The target is the BolA protein from Saccharomycetaceae.

Target sequence: MRQPLIRNIIRMMSDSVPANKSIEGPIAKAISSKINGNFNELTKFEIYNDSYKHAGHHGMSESDNVTESHFRIELVTDEFKGIPLPKRHRIIFDLLSNEMDKIHALQIKARSQDEEARILAKSK

Starting nanobody binder: EVQLVESGGGLVQAGESLRLSCAASGSVSNILSMGWYRQPPGKQREGVAAISRAGFTYYAESVKGRFAISKANAKNTVYLQMNSLRPEDTAVYYCKVDTIRGDYWGQGTQVTVSS

Backbone model:
């Protein structure tokens, strides 16, 4: 799976999301629609359904949602520049409040383009 | 900075309707959502309705089906149509605007619903 690092928004995400084959469910589609529709200059968006890692837990058998219960998302936008991480998380949780009622866990990596570039530079 | 101008509150009888409006000005390009909170007498402020930048709407369970939120993007104005009002809807209603950098509150407008 390959991820282009910097591109024009939307088109990069529609064609380059082979890593997200597990996102075919209605909750994953709703999360993706809301993130793509509500952030300007979104240069990266990835979503991963990790529910299969938790399907064998005995406590989960009481849940209506065993196939779309755990997600990770990663997004990069210059709108986050100068915005503290707690505010970024609050913005995303508010936007996804209906989806949060339906899932057990959401992990978020929310970065500005400057922060993404620094992380990539360090991994050389 | 965002400045907010609220209007539309008042005194009505149960079963009647009111429409609140809130116009935002200033740094409006950074608005992520607009909406309404209310504070009933002697109670904590609670969320009522919100509308996101892309038009997704959110309602408190107690107002679903009776209240409708909408916006006019060209005017940066949010509206709350409140139908079938009940005495328990009596509160000070506050416009709230969330921006990427900070949140802003209106001055509040009183809505009183008599039985």
């Amino acid at each position: 799976m390959r991820q282009p690092l910097i591109r024009n928004i939307i088109r990069m995400m529609s064609d380059s999301v082979p890593a997200n084959k597990s996102i075919e469910g209605p909750i994953a589609k709703a999360i993706s629609s809301k993130i793509n529709g509500n952030f300007n200059e979104l240069t990266k968006f990835e979503i991963y359904n990790d529910s299969y890692k938790h399907a064998g837990h005995h406590g989960m058998s009481e849940s209506d949602n065993v196939t779309e219960s755990h997600f990770r998302i990663e997004l990069v936008t210059d709108e986050f520049k100068g915005i503290p991480l707690p505010k970024r998380h609050r913005i995303i949780f508010d936007l996804l409040s209906n989806e949060m009622d339906k899932i057990h866990a959401l992990q978020i990596k929310a970065r500005s383009q400057d922060e993404e570039a620094r992380i990539l530079a360090k991994s050389k | 900075e965002v400045q907010l101008v609220e209007s539309g509150g008042g005194l009505v009888q149960a079963g009647e309707s009111l429409r609140l409006s809130c116009a935002a000005s200033g740094s409006v390009s950074n608005i992520l959502s607009m909406g309404w909170y209310r504070q009933p007498p002697g109670k904590q402020r609670e969320g009522v309705a919100a509308i996101s930048r892309a038009g997704f709407t959110y309602y408190a369970e107690s107002v679903k089906g009776r209240f409708a939120i909408s916006k006019a993007n060209a005017k940066n104005t949010v509206y709350l149509q409140m139908n079938s009002l009940r005495p328990e809807d009596t509160a000070v209603y506050y416009c709230k605007v969330d921006t990427i950098r900070g949140d802003y509150w209106g001055q509040g407008t009183q809505v009183t619903v008599s039985s």

All structures and binding outcomes here are computer predictions, not measurements.

Consider the binder mutations N30→S and S52→D. N30 has no steady contact, while S52, in CDR2, hydrogen-bonds to target N38. Do they raise, lower or preserve binding?

Prediction: They raise it, and this becomes the working design. D52 keeps the bond and adds packing against target N38 and L95, although binder A54 and F56 lose contacts with N38. S30 stays unengaged, so the closer fit of aspartate is a plausible but unproven cause.

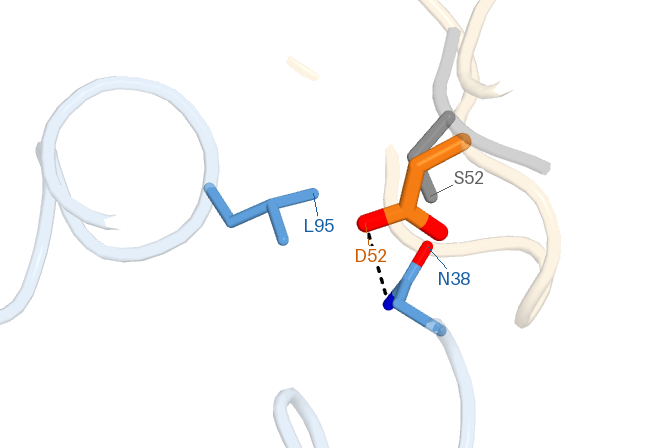
S52→D beside target N38 and L95, with the old side chain gray, the new one orange and target residues blue. Only one of the repeated predictions is pictured each time, with dashes for its possible hydrogen bonds; the discussion ignores those that don't recur across predictions.

D52 touches target N38 and L95, T57 has no steady partner, and R101 contacts target K81 and I83. Is the D52→Y, T57→L, R101→M variant better, worse or the same as the working design?

Prediction: Far worse. No reliable binding pose emerges. Tyrosine may crowd the site, and methionine cannot reproduce arginine's side-chain hydrogen bond.

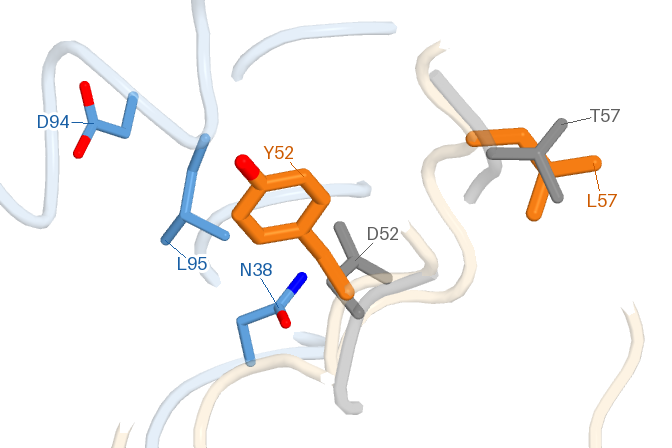
D52→Y and T57→L, overlaid on the earlier pose near target N38, D94 and L95.

L32 rests against target I91, and I100 against target E79 and I83. Is binding preserved with L32→N and I100→P?

Prediction: No, it is greatly reduced. The binder cannot be placed with confidence. Polar asparagine probably suits the hydrophobic patch poorly, and proline may distort CDR3.

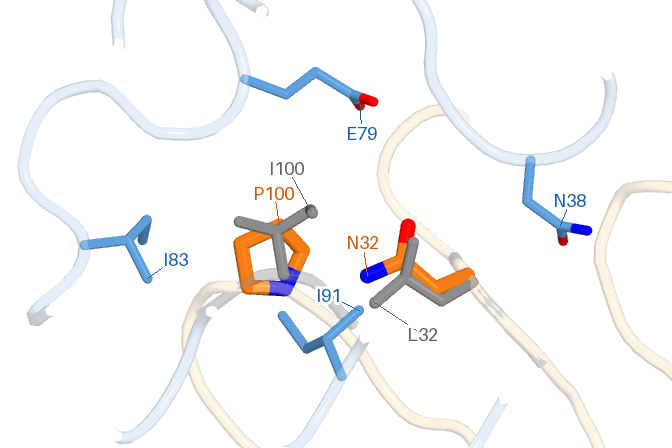
L32→N and I100→P, overlaid on the earlier pose near target E79, I83 and I91.

R53 hydrogen-bonds to target N38 and forms a salt bridge with target E79, while T99 grazes target K87. Which direction does binding move with R53→Y and T99→D?

Prediction: Sharply downward, leaving the pose uncertain. Neutral tyrosine cannot keep the salt bridge, though the added negative charge at 99 could also matter.

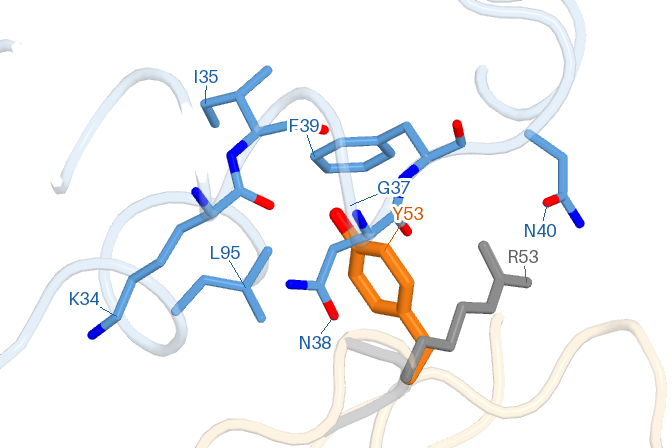
R53→Y, overlaid on the earlier pose near target G37, N38 and F39.

Consider D52→S and R101→L. D52 sits against target N38 and L95; R101 bonds to the backbone of target K81 and leans on I83. Does the pair raise, lower or preserve binding?

Prediction: It lowers it greatly, with no dependable pose. The starting design docks with serine at 52, which suggests that losing the long, polar arginine contributes.

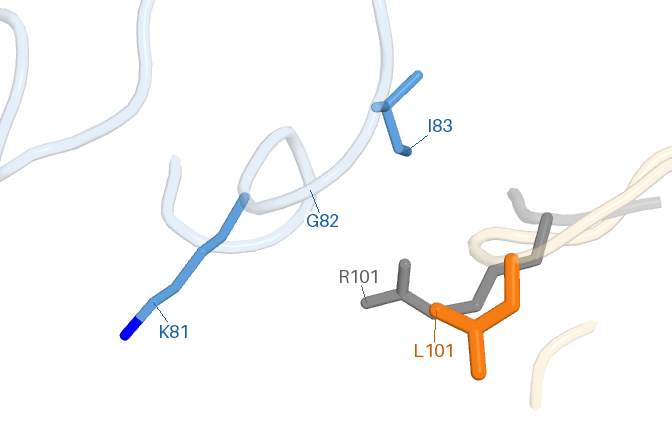
R101→L beside target K81, G82 and I83.

R53 holds target N38 and E79, F56 covers target S33 and K34, and Y58 bonds to target K34 and L95. Is the R53→F, F56→Y, Y58→V variant better, worse or the same?

Prediction: Much worse. No convincing complex forms, perhaps because positions 53 and 58 both lose their hydrogen-bonding side chains.

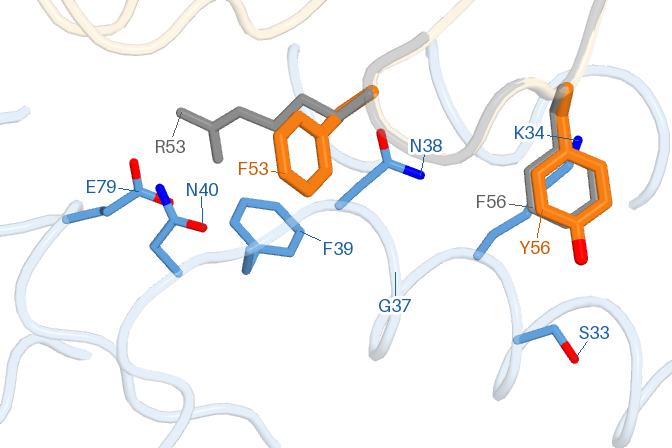
R53→F and F56→Y, overlaid on the earlier pose near target K34, N38 and E79.

Y58 bonds to target K34 and the L95 backbone, while I100 touches target E79 and I83. Is binding preserved with Y58→K and I100→L?

Prediction: Preserved and improved, so both join the working design. K58 hydrogen-bonds to target S97 and the D94 backbone, L100 stays against target E79, and the T99 backbone gains a bond to target K87. A flexible, positive lysine plausibly suits this acidic helical stretch, but the step does not separate the mutations.

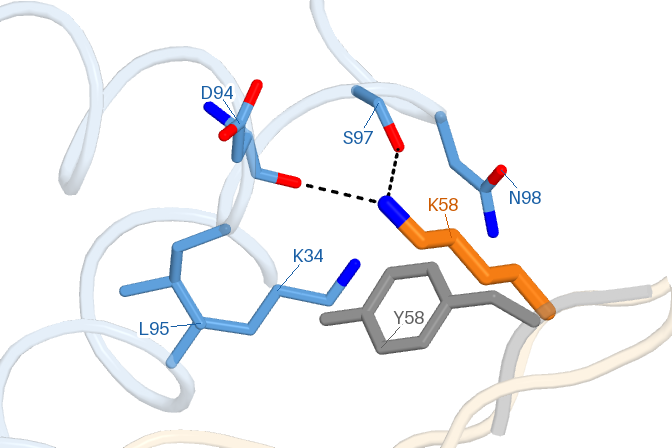
Y58→K among target K34, D94, L95 and S97.

L32 touches target I91, binder S33 has no steady partner, and F56 lies against the target's S33 and K34. Which direction does binding move with L32→F, S33→I and F56→Y?

Prediction: Upward, and all three are carried forward. F32 reaches target F39 as well as I91, I33 meets target D94 and L95, and Y56 keeps the same neighbors. L100 adds target F80 and I83. Broader hydrophobic packing seems to outweigh lost hydrogen bonds at K58 and T99 and the approach of binder D98 to the similarly charged target D94.

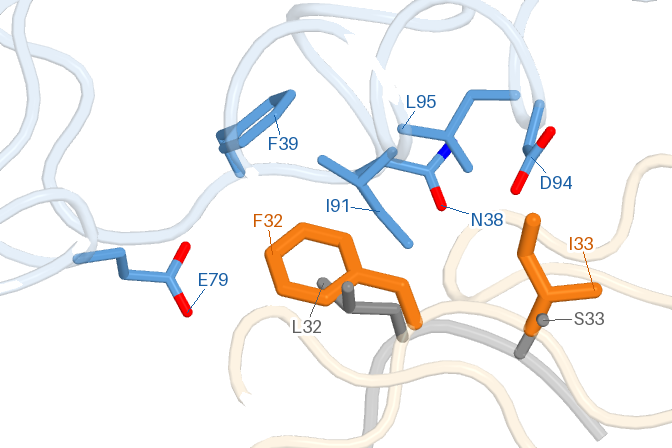
L32→F and S33→I beside target F39, I91, D94 and L95.

Consider F32→I and R53→F. F32 nestles against target F39 and I91, and R53 engages target N38 and E79. Do these mutations raise, lower or preserve binding?

Prediction: They lower it severely. The binder adopts another pose, with I32 on target I27 and K102, and F53 on target G25, P26 and E68. Losing both the ring at 32 and the charge at 53 probably undermines the original arrangement.

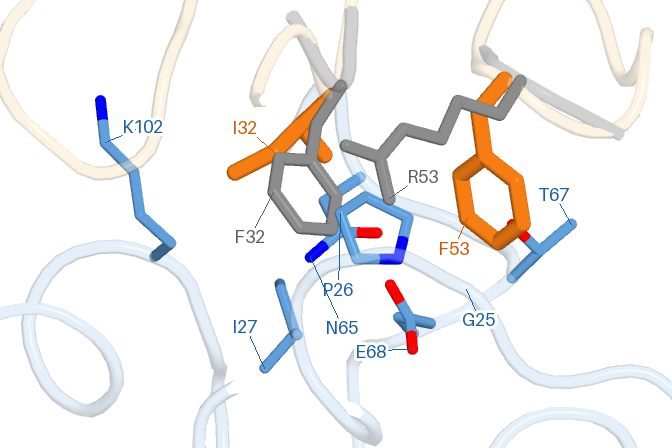
F32→I and R53→F near target P26, I27, E68 and K102, with the old binder overlaid on the new pose.

F32 contacts target F39 and I91, D52 contacts target N38 and L95, and T99 just brushes target I91. Is the F32→W, D52→N, T99→V variant better, worse or the same?

Prediction: Far worse, with no trustworthy placement. Tryptophan may be too bulky, or the charge at 52 may matter.

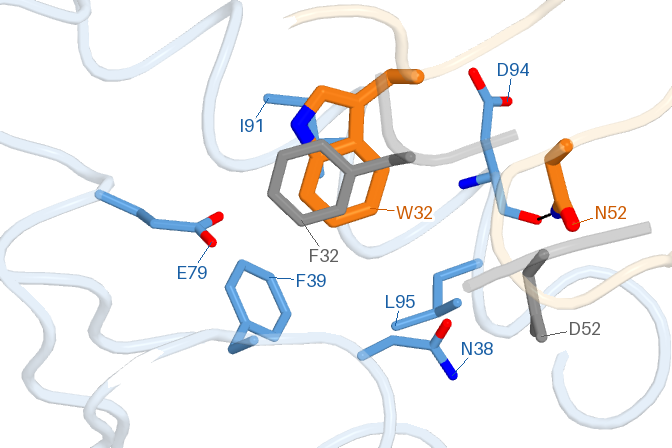
F32→W and D52→N beside target N38, F39, I91 and L95.

Is binding preserved with F32→M and R53→Y, which replace the ring against target F39 and I91 and the arginine holding target N38 and E79?

Prediction: No, it falls steeply. The pose is unresolved, consistent with another loss of the salt bridge, although methionine may also pack less well.

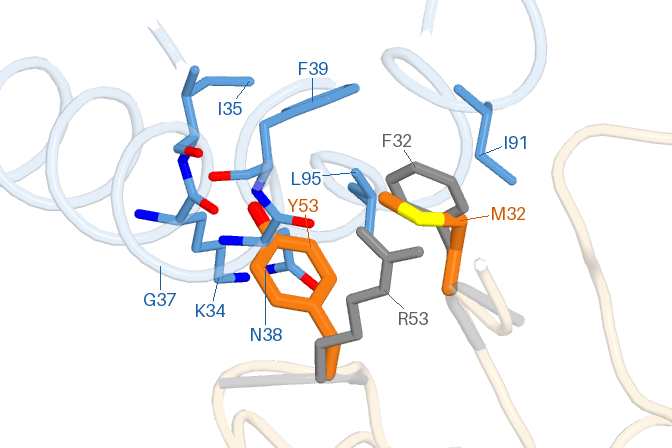
F32→M and R53→Y, overlaid on the earlier pose near target N38, F39 and I91.

R53 grips target N38 and E79, and Y56 rests on target S33 and K34. Which direction does binding move with R53→W and Y56→E?

Prediction: Far downward, without a credible pose. Any attraction between glutamate and target K34 apparently cannot repay the loss of the arginine and the tyrosine ring.

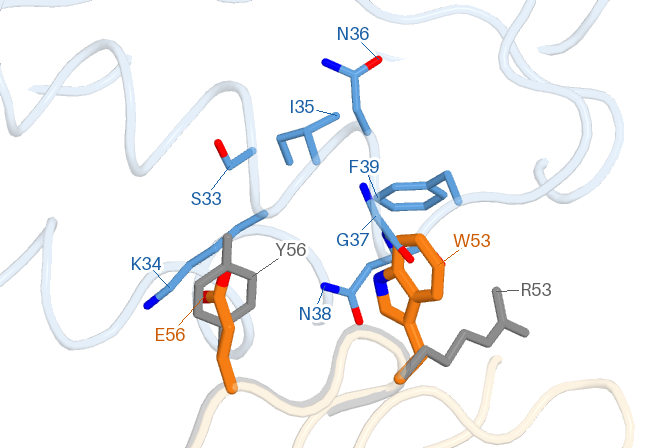
R53→W and Y56→E, overlaid on the earlier pose near target S33, K34 and N38.

Consider T99→Y and G102→P in CDR3, where T99 skims target I91 and G102 has no steady contact. Do they raise, lower or preserve binding?

Prediction: They lower it greatly. Target K87 gains a bond to the Y99 backbone and salt bridges with binder D98 and D103, while L100 loses target F80. These contacts do not explain the drop; proline may strain the loop.

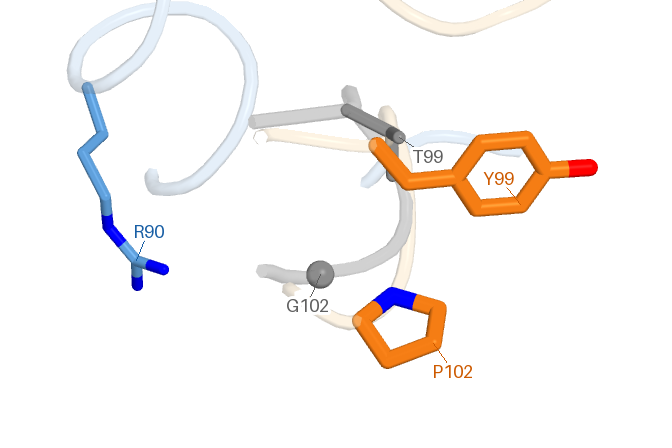
T99→Y and G102→P near target R90.

D52 meets target N38 and L95, and Y56 meets target S33 and K34. Is the D52→G, Y56→V variant better, worse or the same?

Prediction: Much worse. The binder finds no clear position, probably because shrinking both residues strips packing surface from CDR2.

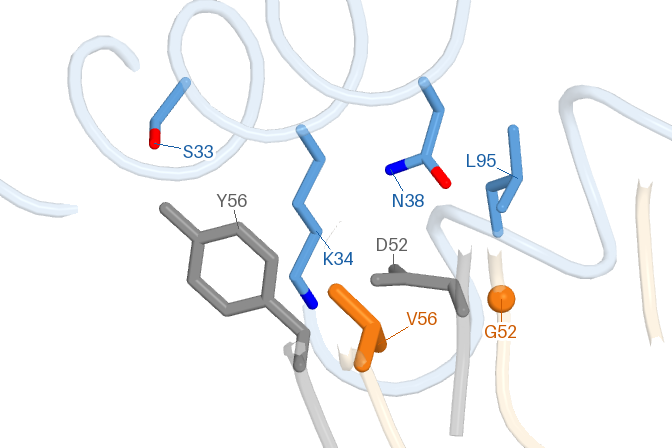
D52→G and Y56→V beside target S33, K34, N38 and L95.

F32 touches target F39 and I91, R53 engages target N38 and E79, and G102 lacks a steady partner. Is binding preserved with F32→W, R53→N and G102→S?

Prediction: No, it is heavily reduced, and no pose is reliable. Short, neutral asparagine is unlikely to stand in for arginine, and tryptophan may add crowding.

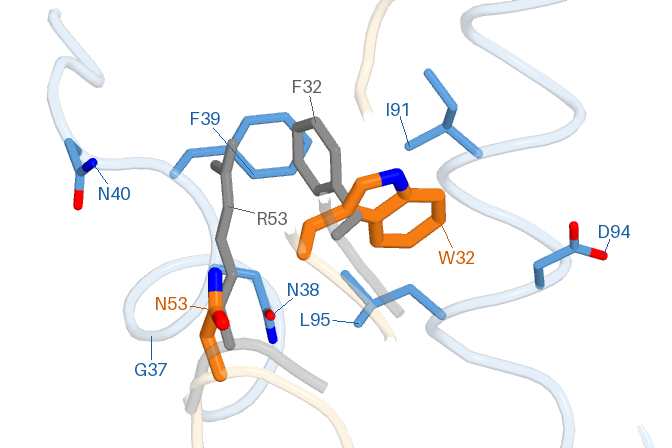
F32→W and R53→N beside target N38, F39 and I91.

D52 bonds to target N38 and touches L95, while G102 makes no lasting contact. Which direction does binding move with D52→E and G102→S?

Prediction: Nowhere; it stays about flat, and the working design is unchanged. E52 keeps both partners and adds a salt bridge to target K34, while F32 gains target E79 and A54 gains target N38. The cost of ordering a longer side chain may offset these gains.

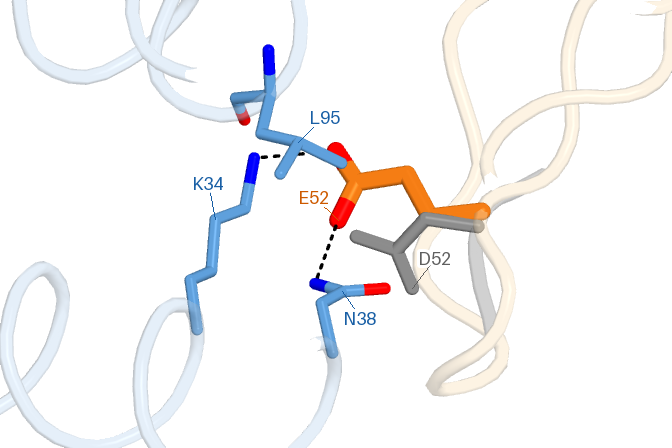
D52→E beside target K34, N38 and L95.

Consider D52→F and Y56→E, replacing the acid on target N38 and L95 and the ring on target S33 and K34. Do they raise, lower or preserve binding?

Prediction: They lower it. F52 lies against target D94 and L95, while E56 touches target K34 and bonds to N38. Despite new polar contacts elsewhere, I33 loses target D94 and L95, and L100 loses target F80. Phenylalanine seems to displace existing packing.

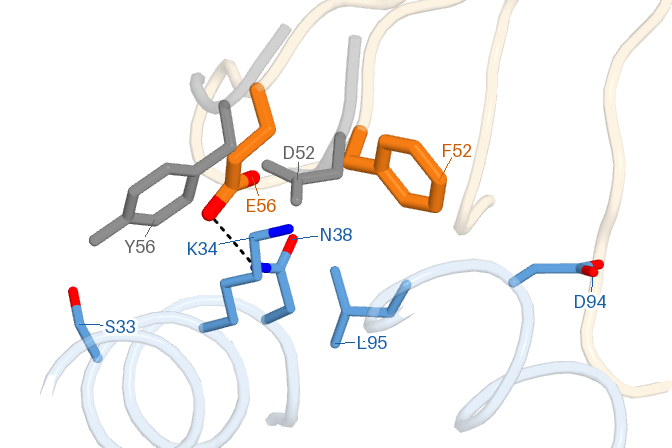
D52→F and Y56→E among target K34, N38, D94 and L95.

D52 contacts target N38 and L95, and K58 bonds to target S97. Is the D52→S, K58→Y variant better, worse or the same?

Prediction: Worse. S52 keeps only the bond to target N38, and Y58 touches target L95 and bonds to its backbone. Polar contacts shift elsewhere, while I33 loses target L95 and L100 loses target F80. Thinner packing may explain why these starting residues fare less well.

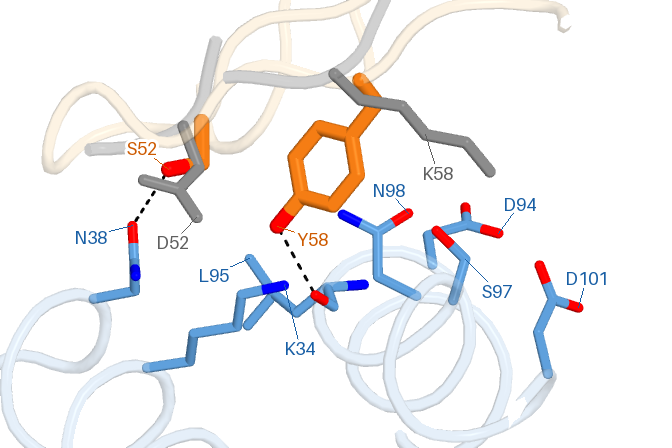
D52→S and K58→Y beside target N38, L95 and S97.

Y56 covers target S33 and K34, and L100 fits among target E79, F80, I83 and I91. Is binding preserved with Y56→V and L100→P?

Prediction: No, it drops sharply. V56 scarcely reaches target K34, P100 retains only target I83, and D52 loses target L95, though F32 gains target E79. Both replacements appear too short to fill their sites.

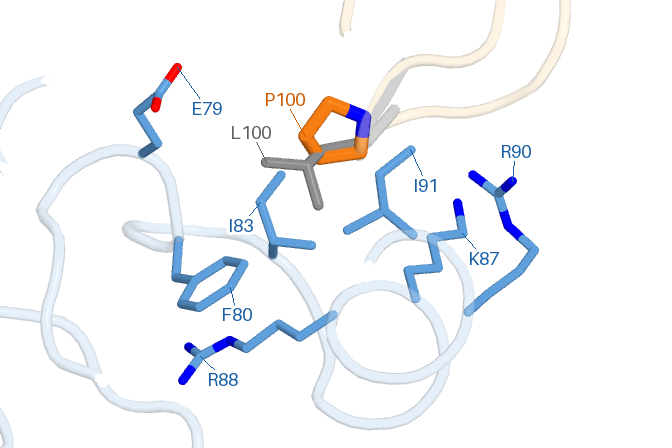
L100→P among target E79, F80, I83 and I91.

The best design overall carries N30→S, L32→F, S33→I, S52→D, F56→Y, Y58→K and I100→L. It has a confidently modelled interface and is predicted to bind far better than the start.

Final sequence: EVQLVESGGGLVQAGESLRLSCAASGSVSSIFIMGWYRQPPGKQREGVAAIDRAGYTKYAESVKGRFAISKANAKNTVYLQMNSLRPEDTAVYYCKVDTLRGDYWGQGTQVTVSS

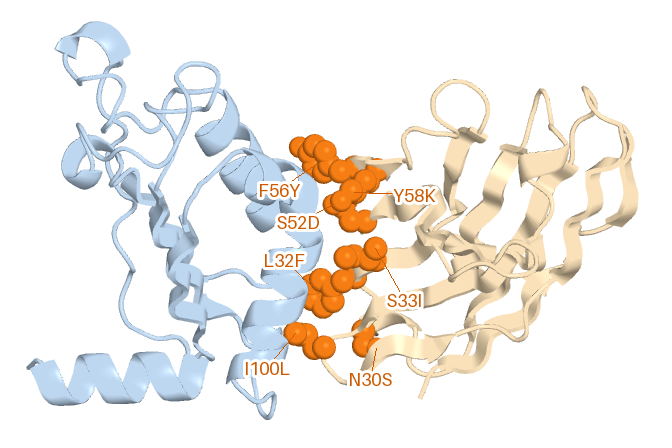
The final complex, with the target pale blue, the binder pale orange and the mutated side chains as orange spheres.

For this target, the predictions favor a polar CDR2 anchor beside hydrophobic packing, though every step combines mutations, so individual roles are inferred. The anchor is arginine at 53, engaging target N38 and E79, with aspartate or glutamate at 52 against target N38 and L95. Packing comes from phenylalanine at 32 on target F39 and I91, isoleucine at 33 on target D94 and L95, and leucine at 100 among target F80, I83 and I91. An aromatic ring at 56 against target K34, lysine at 58 reaching target S97 and arginine at 101 along target I83 support this core.

The predictions disfavor variants that replace R53, put an aromatic residue or glycine at 52, put tryptophan at 32, remove the ring at 56, or introduce proline at 100 or 102. Extra salt bridges alone are no promise of better predicted binding, especially when packing is lost along the way.